Mutating a nanobody against a Paenibacillus DUF3048 protein

The surface our nanobody covers is a patchwork of strands and loops, with exposed backbone and a few hydrophobic side chains set among charged ones. It belongs to a DUF3048 C-terminal domain-containing protein from an unclassified Paenibacillus.

The target, possibly one domain of that protein: MKFQLEKYRVSYVYDAESKLYKRYINGDPHKDLDTGEQLTCSNVVILGTEHKVLDDVGRLSVNLEMGGEAILLQQGKVIRGSWIRRADDVIRIIKDNVEVPFYPGKTYFNIVPNKPDFESHIKLE

The starting nanobody: QVQLVETGGGLVQPGGSLRLSCTASGFISSINRMTWYRQAPGKQRELVAVIFSTVDYTNYTDSVRGRFTISRDNTKNMVYLQMNSLKPEDTAVYYCNVRNSDSWGQGTQVTVSS

Predicted starting complex, target first:
């Protein structure tokens, strides 16, 4: 899958009562087209990736195979670690040599470039 | 905080081998992810190989899988890239890098030519 990244377009707000993250696009609630309800999730994953510009119109190729930095948001916590992907496996989040499991429910993956550094693409408030 | 110096490049014939070394100032055992990149003239820098210190995980870009091996020696503060069965398309400047770093060493030139 190919896409263009724009800084700070997607945001998530944690709701402690529901223990869910509510998804926003450009500051507006991101709603399910069928139900009209705002999209929520239990886990938010941010993956640092290598990007390669493919052509003159700015299409990007991203490396989702070779690992990188990651942030995992769960239960109001911020977990800073790494992501890996073994052959024929899913992306897994690692903190201090231990896989961090996702909580039950939906997980949204967000991809940011590694350059100039991973954290420069992320604003935590 | 970690400074990286790449060595071991050179001119070799197709099918030859080279071993690249990356010498680190500081403890690379505290750095979770080390990578080798390469950049051919007129092309973007590309990932070649990755090694993690905190999990037993290495990976490679498809074009070098089975020919290149990344390894590390924390006691010597070294990361290595063993390159076998070299091809002309492997010609590039090779760099090692750490996570969170926009700092690059000088790199080491690998030229594969008949």
């Amino acid at each position: 899958m190919k896409f263009q990244l724009e800084k700070y377009r997607v945001s998530y707000v944690y709701d402690a009562e529901s223990k869910l993250y509510k998804r926003y696009i450009n500051g507006d609630p991101h709603k399910d087209l069928d139900t009209g309800e705002q999209l929520t999730c239990s886990n938010v994953v941010i993956l640092g990736t290598e990007h390669k510009v493919l052509d003159d119109v700015g299409r990007l190729s991203v490396n989702l195979e070779m690992g990188g930095e990651a942030i995992l948001l769960q239960q109001g916590k911020v977990i800073r670690g790494s992501w890996i992907r073994r052959a024929d496996d899913v992306i897994r989040i690692i903190k201090d040599n231990v896989e961090v499991p996702f909580y039950p429910g939906k997980t949204y993956f967000n991809i940011v470039p590694n350059k100039p550094d991973f954290e420069s693409h992320i604003k935590l408030e | 905080q970690v400074q990286l110096v790449e060595t071991g490049g050179g001119l070799v014939q197709p099918g030859g081998s080279l071993r690249l070394s990356c010498t680190a100032s500081g403890f690379i055992s505290s750095i979770n992810r080390m990578t080798w990149y390469r950049q051919a003239p007129g092309k973007q820098r590309e990932l070649v190989a990755v090694i993690f210190s905190t999990v037993d995980y290495t990976n490679y870009t498809d074009s070098v899988r089975g020919r290149f091996t990344i390894s590390r020696d924390n006691t010597k503060n070294m990361v290595y890239l063993q390159m076998n069965s070299l091809k002309p398309e492997d010609t590039a400047v090779y760099y090692c890098n750490v996570r969170n770093s926009d700092s690059w060493g000088q790199g080491t030139q690998v030229t594969v030519s008949s």

All structures and binding changes here come from a computer model's assessment of each interface, not from measurement. Numbering is sequential along each chain and follows no antibody scheme.

At the start, the binder's CDR2 sets V50 and N59 against target M66, F52 against target G67, S82 and I84, and Y57 along target I84 to R86. R33 in CDR1 lies over target G67 and G68, R99 in CDR3 forms a salt bridge with target E69, and the framework reaches the target strand around E50. Each round mutates the parent, meaning the best binder design so far.

Round 1. If F52L were the only difference from the parent, would binding remain the same? Prediction: No, it would decrease. The phenylalanine rests on target G67, S82 and I84, whereas the leucine variant cannot be placed on the target with confidence. Leucine is still hydrophobic, so the size or flatness of the ring probably matters.

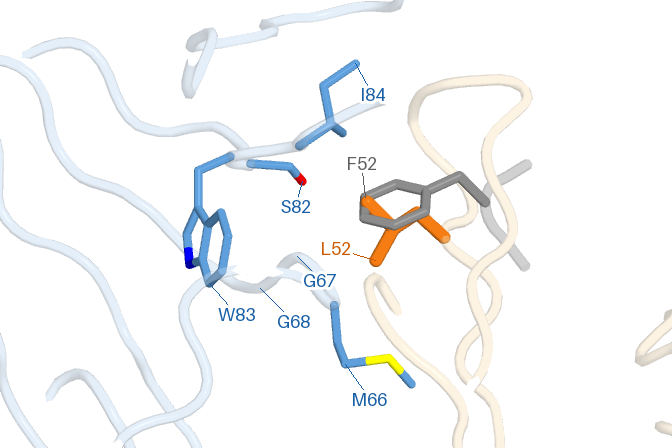
F52L near target G67, S82 and I84, with the old side chain gray, the new one orange and target residues blue. Only one of the repeated predictions is pictured each time, with dashes for its possible hydrogen bonds; the text follows the consensus of the predictions, so the two can differ.

Round 2. What is the expected affinity change for Y57Q? Prediction: A large decrease. The tyrosine lies along target I84, R85 and R86 and hydrogen bonds to the backbone of E65 and R85. With glutamine, no reliable pose emerges. An amide can make hydrogen bonds, but presumably cannot supply the ring's packing and rigid reach.

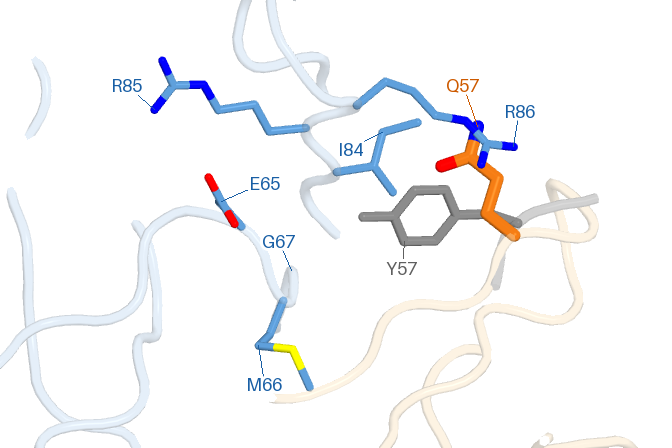
Y57Q beside target E65, I84, R85 and R86.

Round 3. What does S53L/N100G do to binding? Prediction: It enhances binding, and this variant becomes the parent. Binder position 53 has no lasting target contact before or after. N100 grazes target E69, G100 instead grazes target N114 and K115, and binder R33 loses its hold on target G67. These contacts do not explain the gain, and we cannot credit either mutation separately.

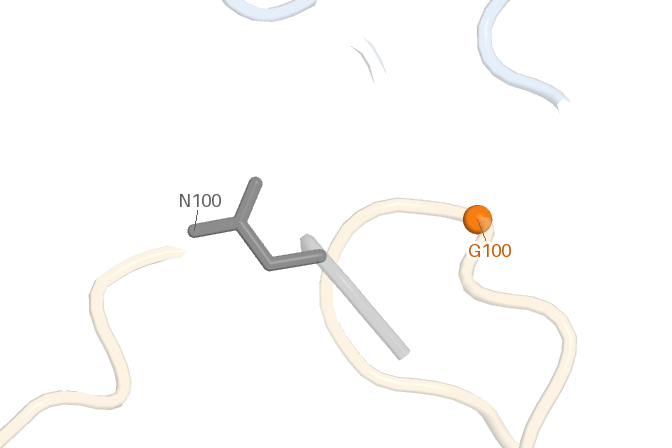
N100G, with the earlier binder superimposed on the variant's pose and no target residue near enough to draw.

Round 4. Is it correct to say that Y57I/G100R outperforms the parent? Prediction: No, it underperforms badly. The parent's Y57 is hydrogen bonded to target backbone, and its G100 only brushes the target; the variant has no dependable pose. Round 2 makes the missing tyrosine a suspect, but the arginine's share is unknown.

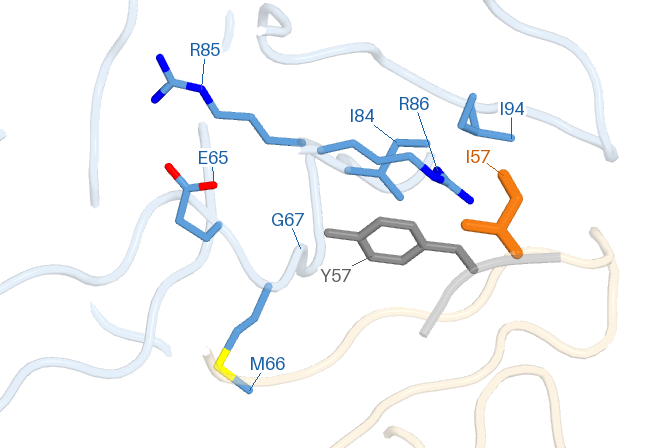
Y57I among target E65, I84, R85, R86 and I94.

Round 5. Would binding stay the same with V55T/N59F? Prediction: No, it would fall steeply. V55 now only skims target R86, I94 and N97, while N59 bonds to the backbone of target E65 and leans on M66. The variant's placement is uncertain. A phenylalanine side chain cannot make that hydrogen bond and may crowd the site, though the more polar threonine could also contribute.

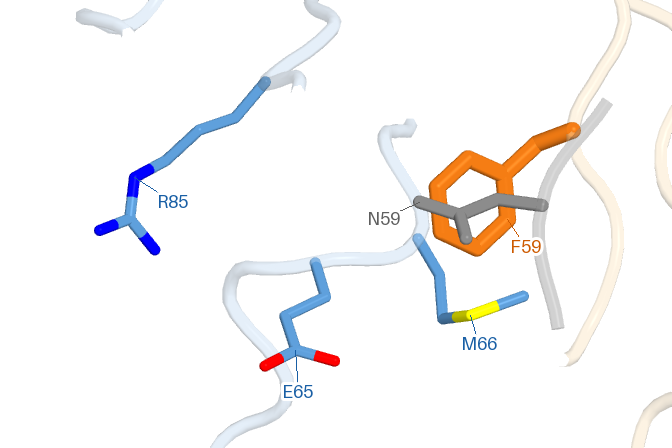
N59F next to target E65, M66 and R85.

Round 6. What affinity change should we expect from T54G/N59H? Prediction: None to speak of, so we keep the parent. Glycine gives up most of threonine's contact with target N97. Histidine sits against target E65 and M66 without asparagine's hydrogen bond, and binder L47 leaves target E50. That hydrogen bond appears dispensable, at least in this pairing.

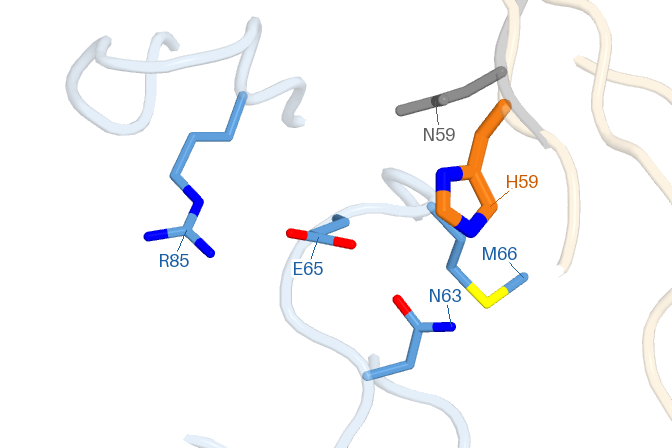
N59H near target N63, E65, M66 and R85.

Round 7. How does F52Y/N59Y affect binding? Prediction: It impairs binding severely. There is no trustworthy pose from which to read new contacts. The added hydroxyl may fit poorly where F52 meets target G67, S82 and I84. Alternatively, a large ring at binder position 59 may crowd target E65 and M66, which would also fit round 5.

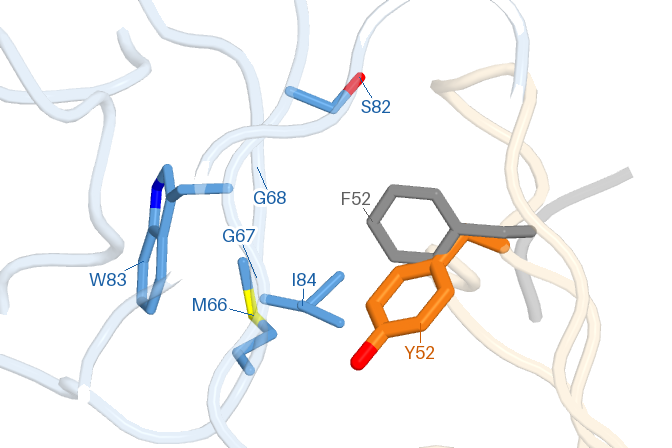
F52Y facing target G67, S82 and I84.

Round 8. Can we say that S101T outperforms the parent? Prediction: Yes, and it becomes the new parent. Serine hardly reaches target P116, whereas threonine settles against target D117. Next door, binder D102 gains a backbone-to-backbone hydrogen bond with target P116, and binder V55 and Y57 pick up target I94 and M66, respectively. The branched side chain plausibly adds packing and steadies CDR3.

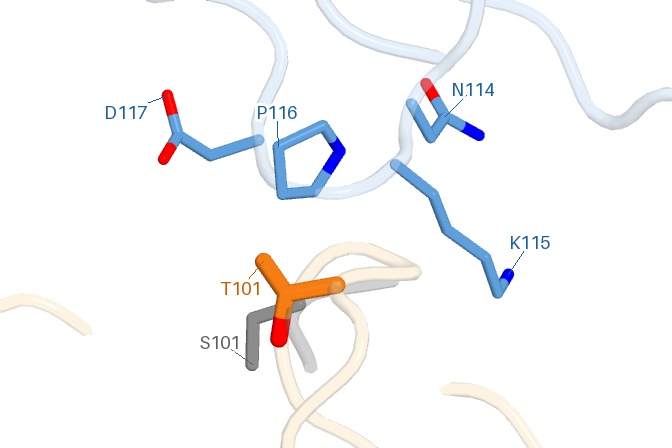
S101T beside target N114, K115, P116 and D117.

Round 9. If V50S were the only mutation, would binding hold steady? Prediction: No, it would drop sharply. Valine presses against target M66, which serine scarcely reaches, and binder Y57 and V55 lose their newly gained packing. Hydrogen bonds appear elsewhere, to target S82 and N97, but apparently cannot make up for the lost hydrophobic cover on the methionine.

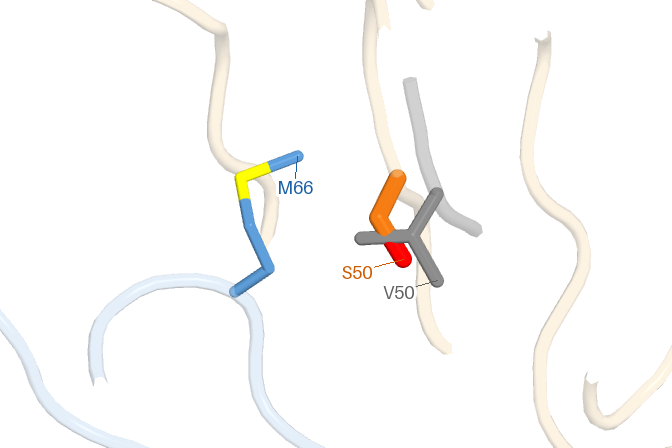
V50S next to target M66.

Round 10. What is the expected affinity change for F52I/T101N? Prediction: A large decrease. Isoleucine keeps target I84 but loses G67 and S82. Asparagine lets go of target D117, and binder D102 loses its packing and backbone bond with target P116. Both sites give up contacts, so either mutation or both may be responsible.

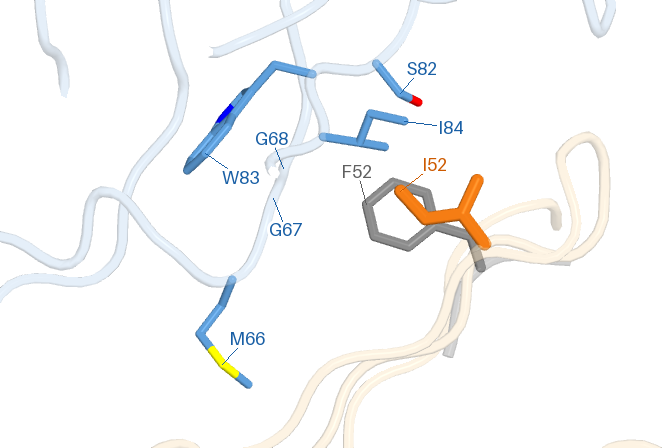
F52I near target G67, S82 and I84.

Round 11. What does Y57I/T101I do to binding? Prediction: It greatly impairs binding. The parent has Y57 along target I84 to R86 and T101 against target D117, but the variant finds no convincing pose. Both variants carrying Y57I have fared badly, which points toward the tyrosine without clearing T101I.

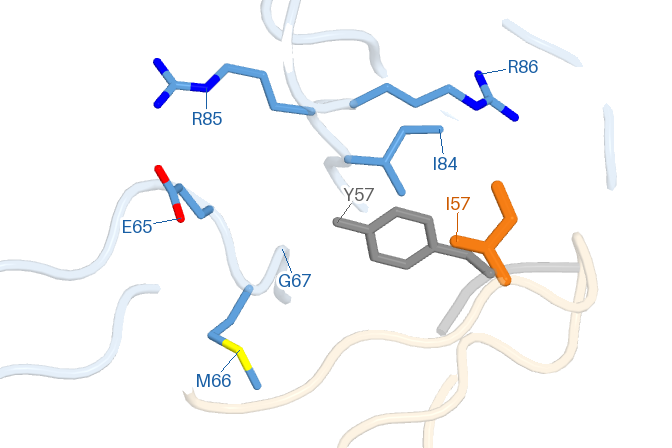
Y57I beside target E65, M66, I84, R85 and R86.

Round 12. Is it correct to say that R33F outperforms the parent? Prediction: No, it underperforms. Arginine rests on target G68, and the ring extends that contact to E69 and S82. However, binder R99 loses its salt bridge to target E69, while binder F52 and V55 slip off target G67 and I94. Those losses may outweigh the new packing.

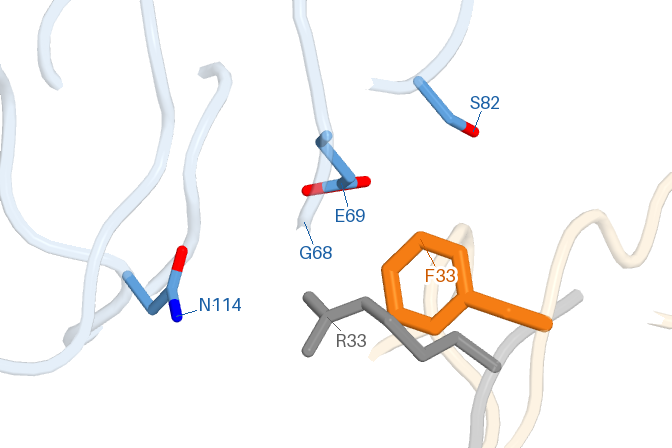
R33F among target G68, E69, S82 and N114.

Round 13. With Y57S as the only difference, would binding remain the same? Prediction: No, it would decrease greatly. The variant cannot be positioned reliably. Serine keeps a hydroxyl, but is probably too short to reach the backbone of target E65 and R85 as tyrosine does, and it has no ring to lay against target M66 and I84.

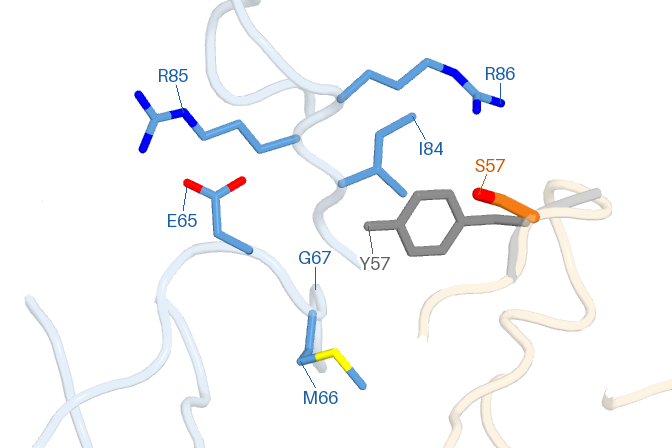
Y57S near target E65, M66, I84, R85 and R86.

Round 14. What affinity change do we expect for V50L/T54E? Prediction: A decrease. Leucine keeps target M66 and reaches G67, which binder F52 loses. Binder Y57 shifts a hydrogen bond from the backbone of target E65 to that of M66, and binder V55 leaves target I94. Glutamate, like threonine, only skims target N97. The larger leucine may displace its neighbours, though we cannot exclude an effect of the new charge.

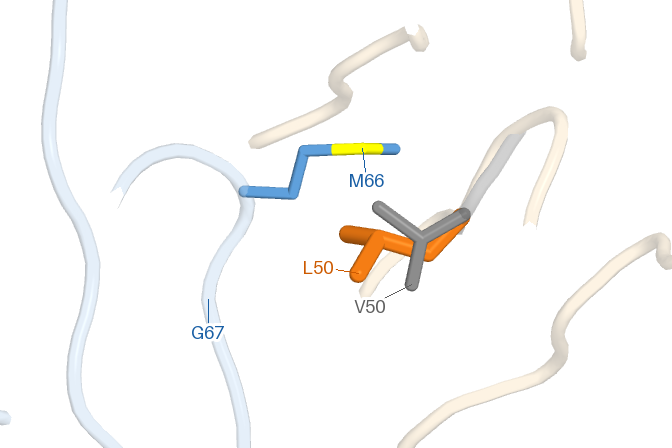
V50L beside target M66 and G67.

Round 15. How does R99D/G100Y affect binding? Prediction: It impairs binding. Aspartate forfeits arginine's salt bridge with target E69, whose negative charge it shares. Tyrosine covers target G68 and E69 but lacks glycine's backbone bond to target K115, and binder Y57 and T101 lose target M66 and D117. The charge reversal is a plausible cause, although it is not tested alone.

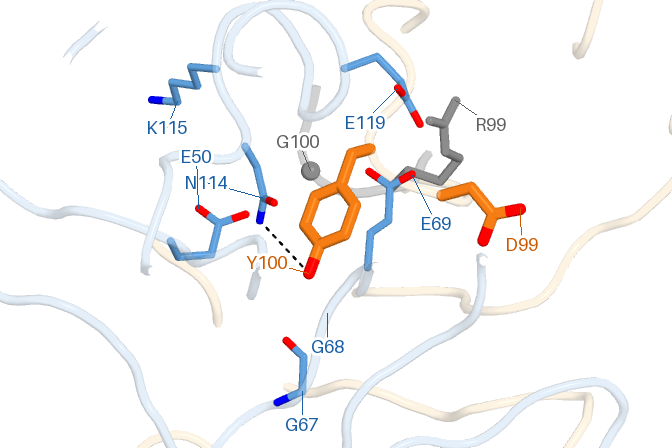
R99D and G100Y near target G68, E69, N114 and K115.

Round 16. Does T54S/R99Y outperform the parent? Prediction: No, it falls far short. Serine firms up a faint contact with target N97 and hydrogen bonds to it, while tyrosine lies on target G68 and E69 and hydrogen bonds to the latter. Yet the salt bridge is gone, as is the packing of binder R33, Y57 and T101 on target G68, M66 and D117. Neutral contacts may be a poor substitute for the charge pair, though T54S could share the blame.

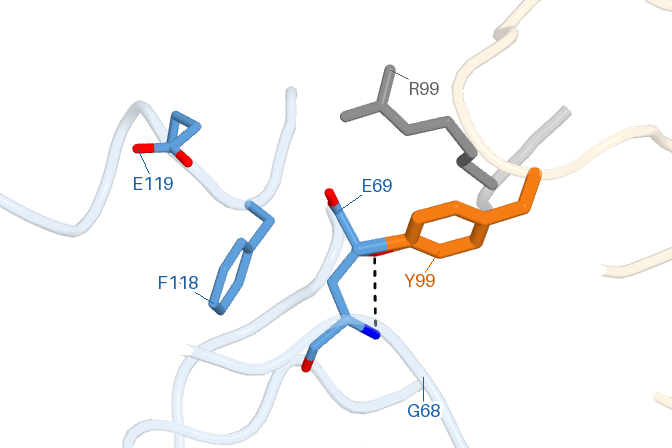
R99Y beside target G68, E69, F118 and E119.

Round 17. If D102Y were the only change, would binding stay the same? Prediction: No, it would decrease. Tyrosine rests on target P116 and D117, but the backbone-to-backbone bond with P116 disappears, along with the salt bridge from binder R99 to target E69. Tyrosine has the same backbone atoms as aspartate, so the likely explanation is that its bulk shifts CDR3.

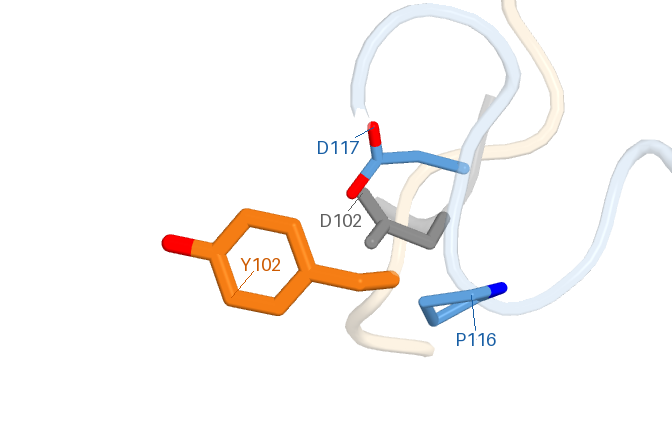
D102Y near target P116 and D117, with the earlier binder superimposed on the variant's pose.

Round 18. What is the expected affinity change for I28T/R33F? Prediction: An increase, and both mutations carry forward. F33 adds target E69 to the G68 contact that arginine made, binder N32 gains a hydrogen bond to target S82, and this time the R99 salt bridge survives. R33F alone hurt this same parent in round 12, so I28T makes the difference between the two variants. Neither I28 nor T28 steadily touches the target, which suggests an indirect effect, perhaps on the shape of CDR1.

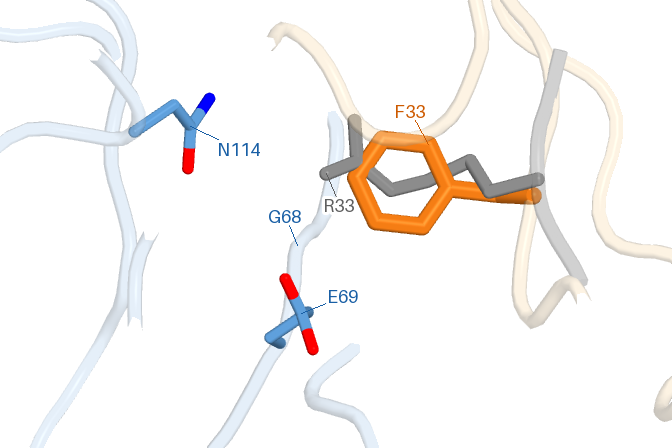
R33F next to target G68, E69 and N114.

Round 19. What does N32S/G100R do to binding? Prediction: It enhances binding, and we keep both mutations. Serine gives up asparagine's hydrogen bond to target S82. Arginine retains the backbone bond to target K115, lies against N114 and hydrogen bonds to the backbone of M66 and G67. Binder F33, L47 and V55 gain packing, while F52 leaves target G67. Arginine's long reach to exposed backbone is an attractive explanation, but its effect is not separated from that of N32S.

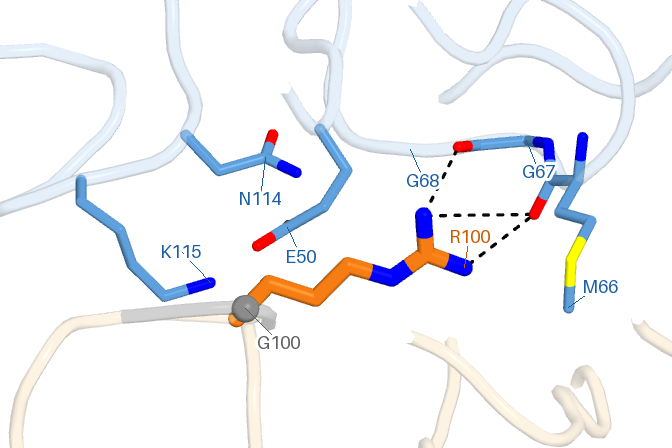
G100R among target M66, G67, N114 and K115.

The best design is the one from round 19. It differs from the start by I28T/N32S/R33F/S53L/N100R/S101T and is predicted to bind far better, with a confidently modelled interface.

Its sequence: QVQLVETGGGLVQPGGSLRLSCTASGFTSSISFMTWYRQAPGKQRELVAVIFLTVDYTNYTDSVRGRFTISRDNTKNMVYLQMNSLKPEDTAVYYCNVRRTDSWGQGTQVTVSS

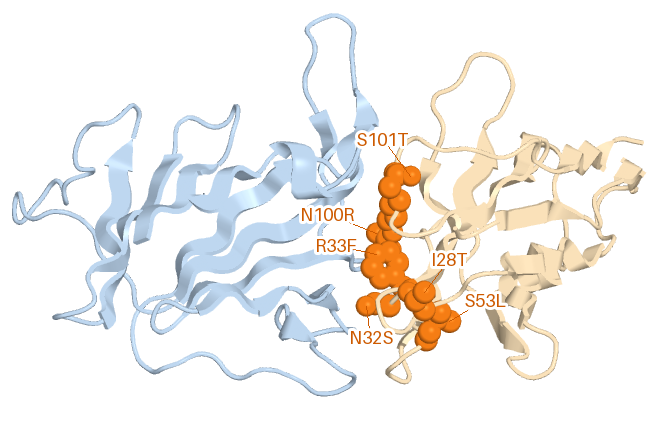
The final complex, with the target pale blue, the binder pale orange and side chains that differ from the start shown as orange spheres.

So what does this target want from a binder? In CDR2, the predictions favor tyrosine at 57 to combine packing with hydrogen bonds to target backbone, phenylalanine at 52 over target S82 and I84, and a compact hydrophobic valine at 50 against target M66.

In CDR3, they favor arginine at 99 opposite target E69, threonine at 101 against target D117, and aspartate at 102 with its backbone bonded to target P116. Two further preferences come with company: R100 is favored together with S32, and F33 together with T28. Framework residues Y37, Q44, L47 and W104 also form part of the modelled interface, but were never varied.

The predictions argue against replacing the binder's rings at 52 and 57 or putting a small polar residue at 50. Less directly, since the evidence comes from paired mutations, they discourage large rings at 59 and removing the positive charge at 99. Be wary, too, of a bulky side chain that gains contacts of its own while its neighbours lose a salt bridge or a backbone bond.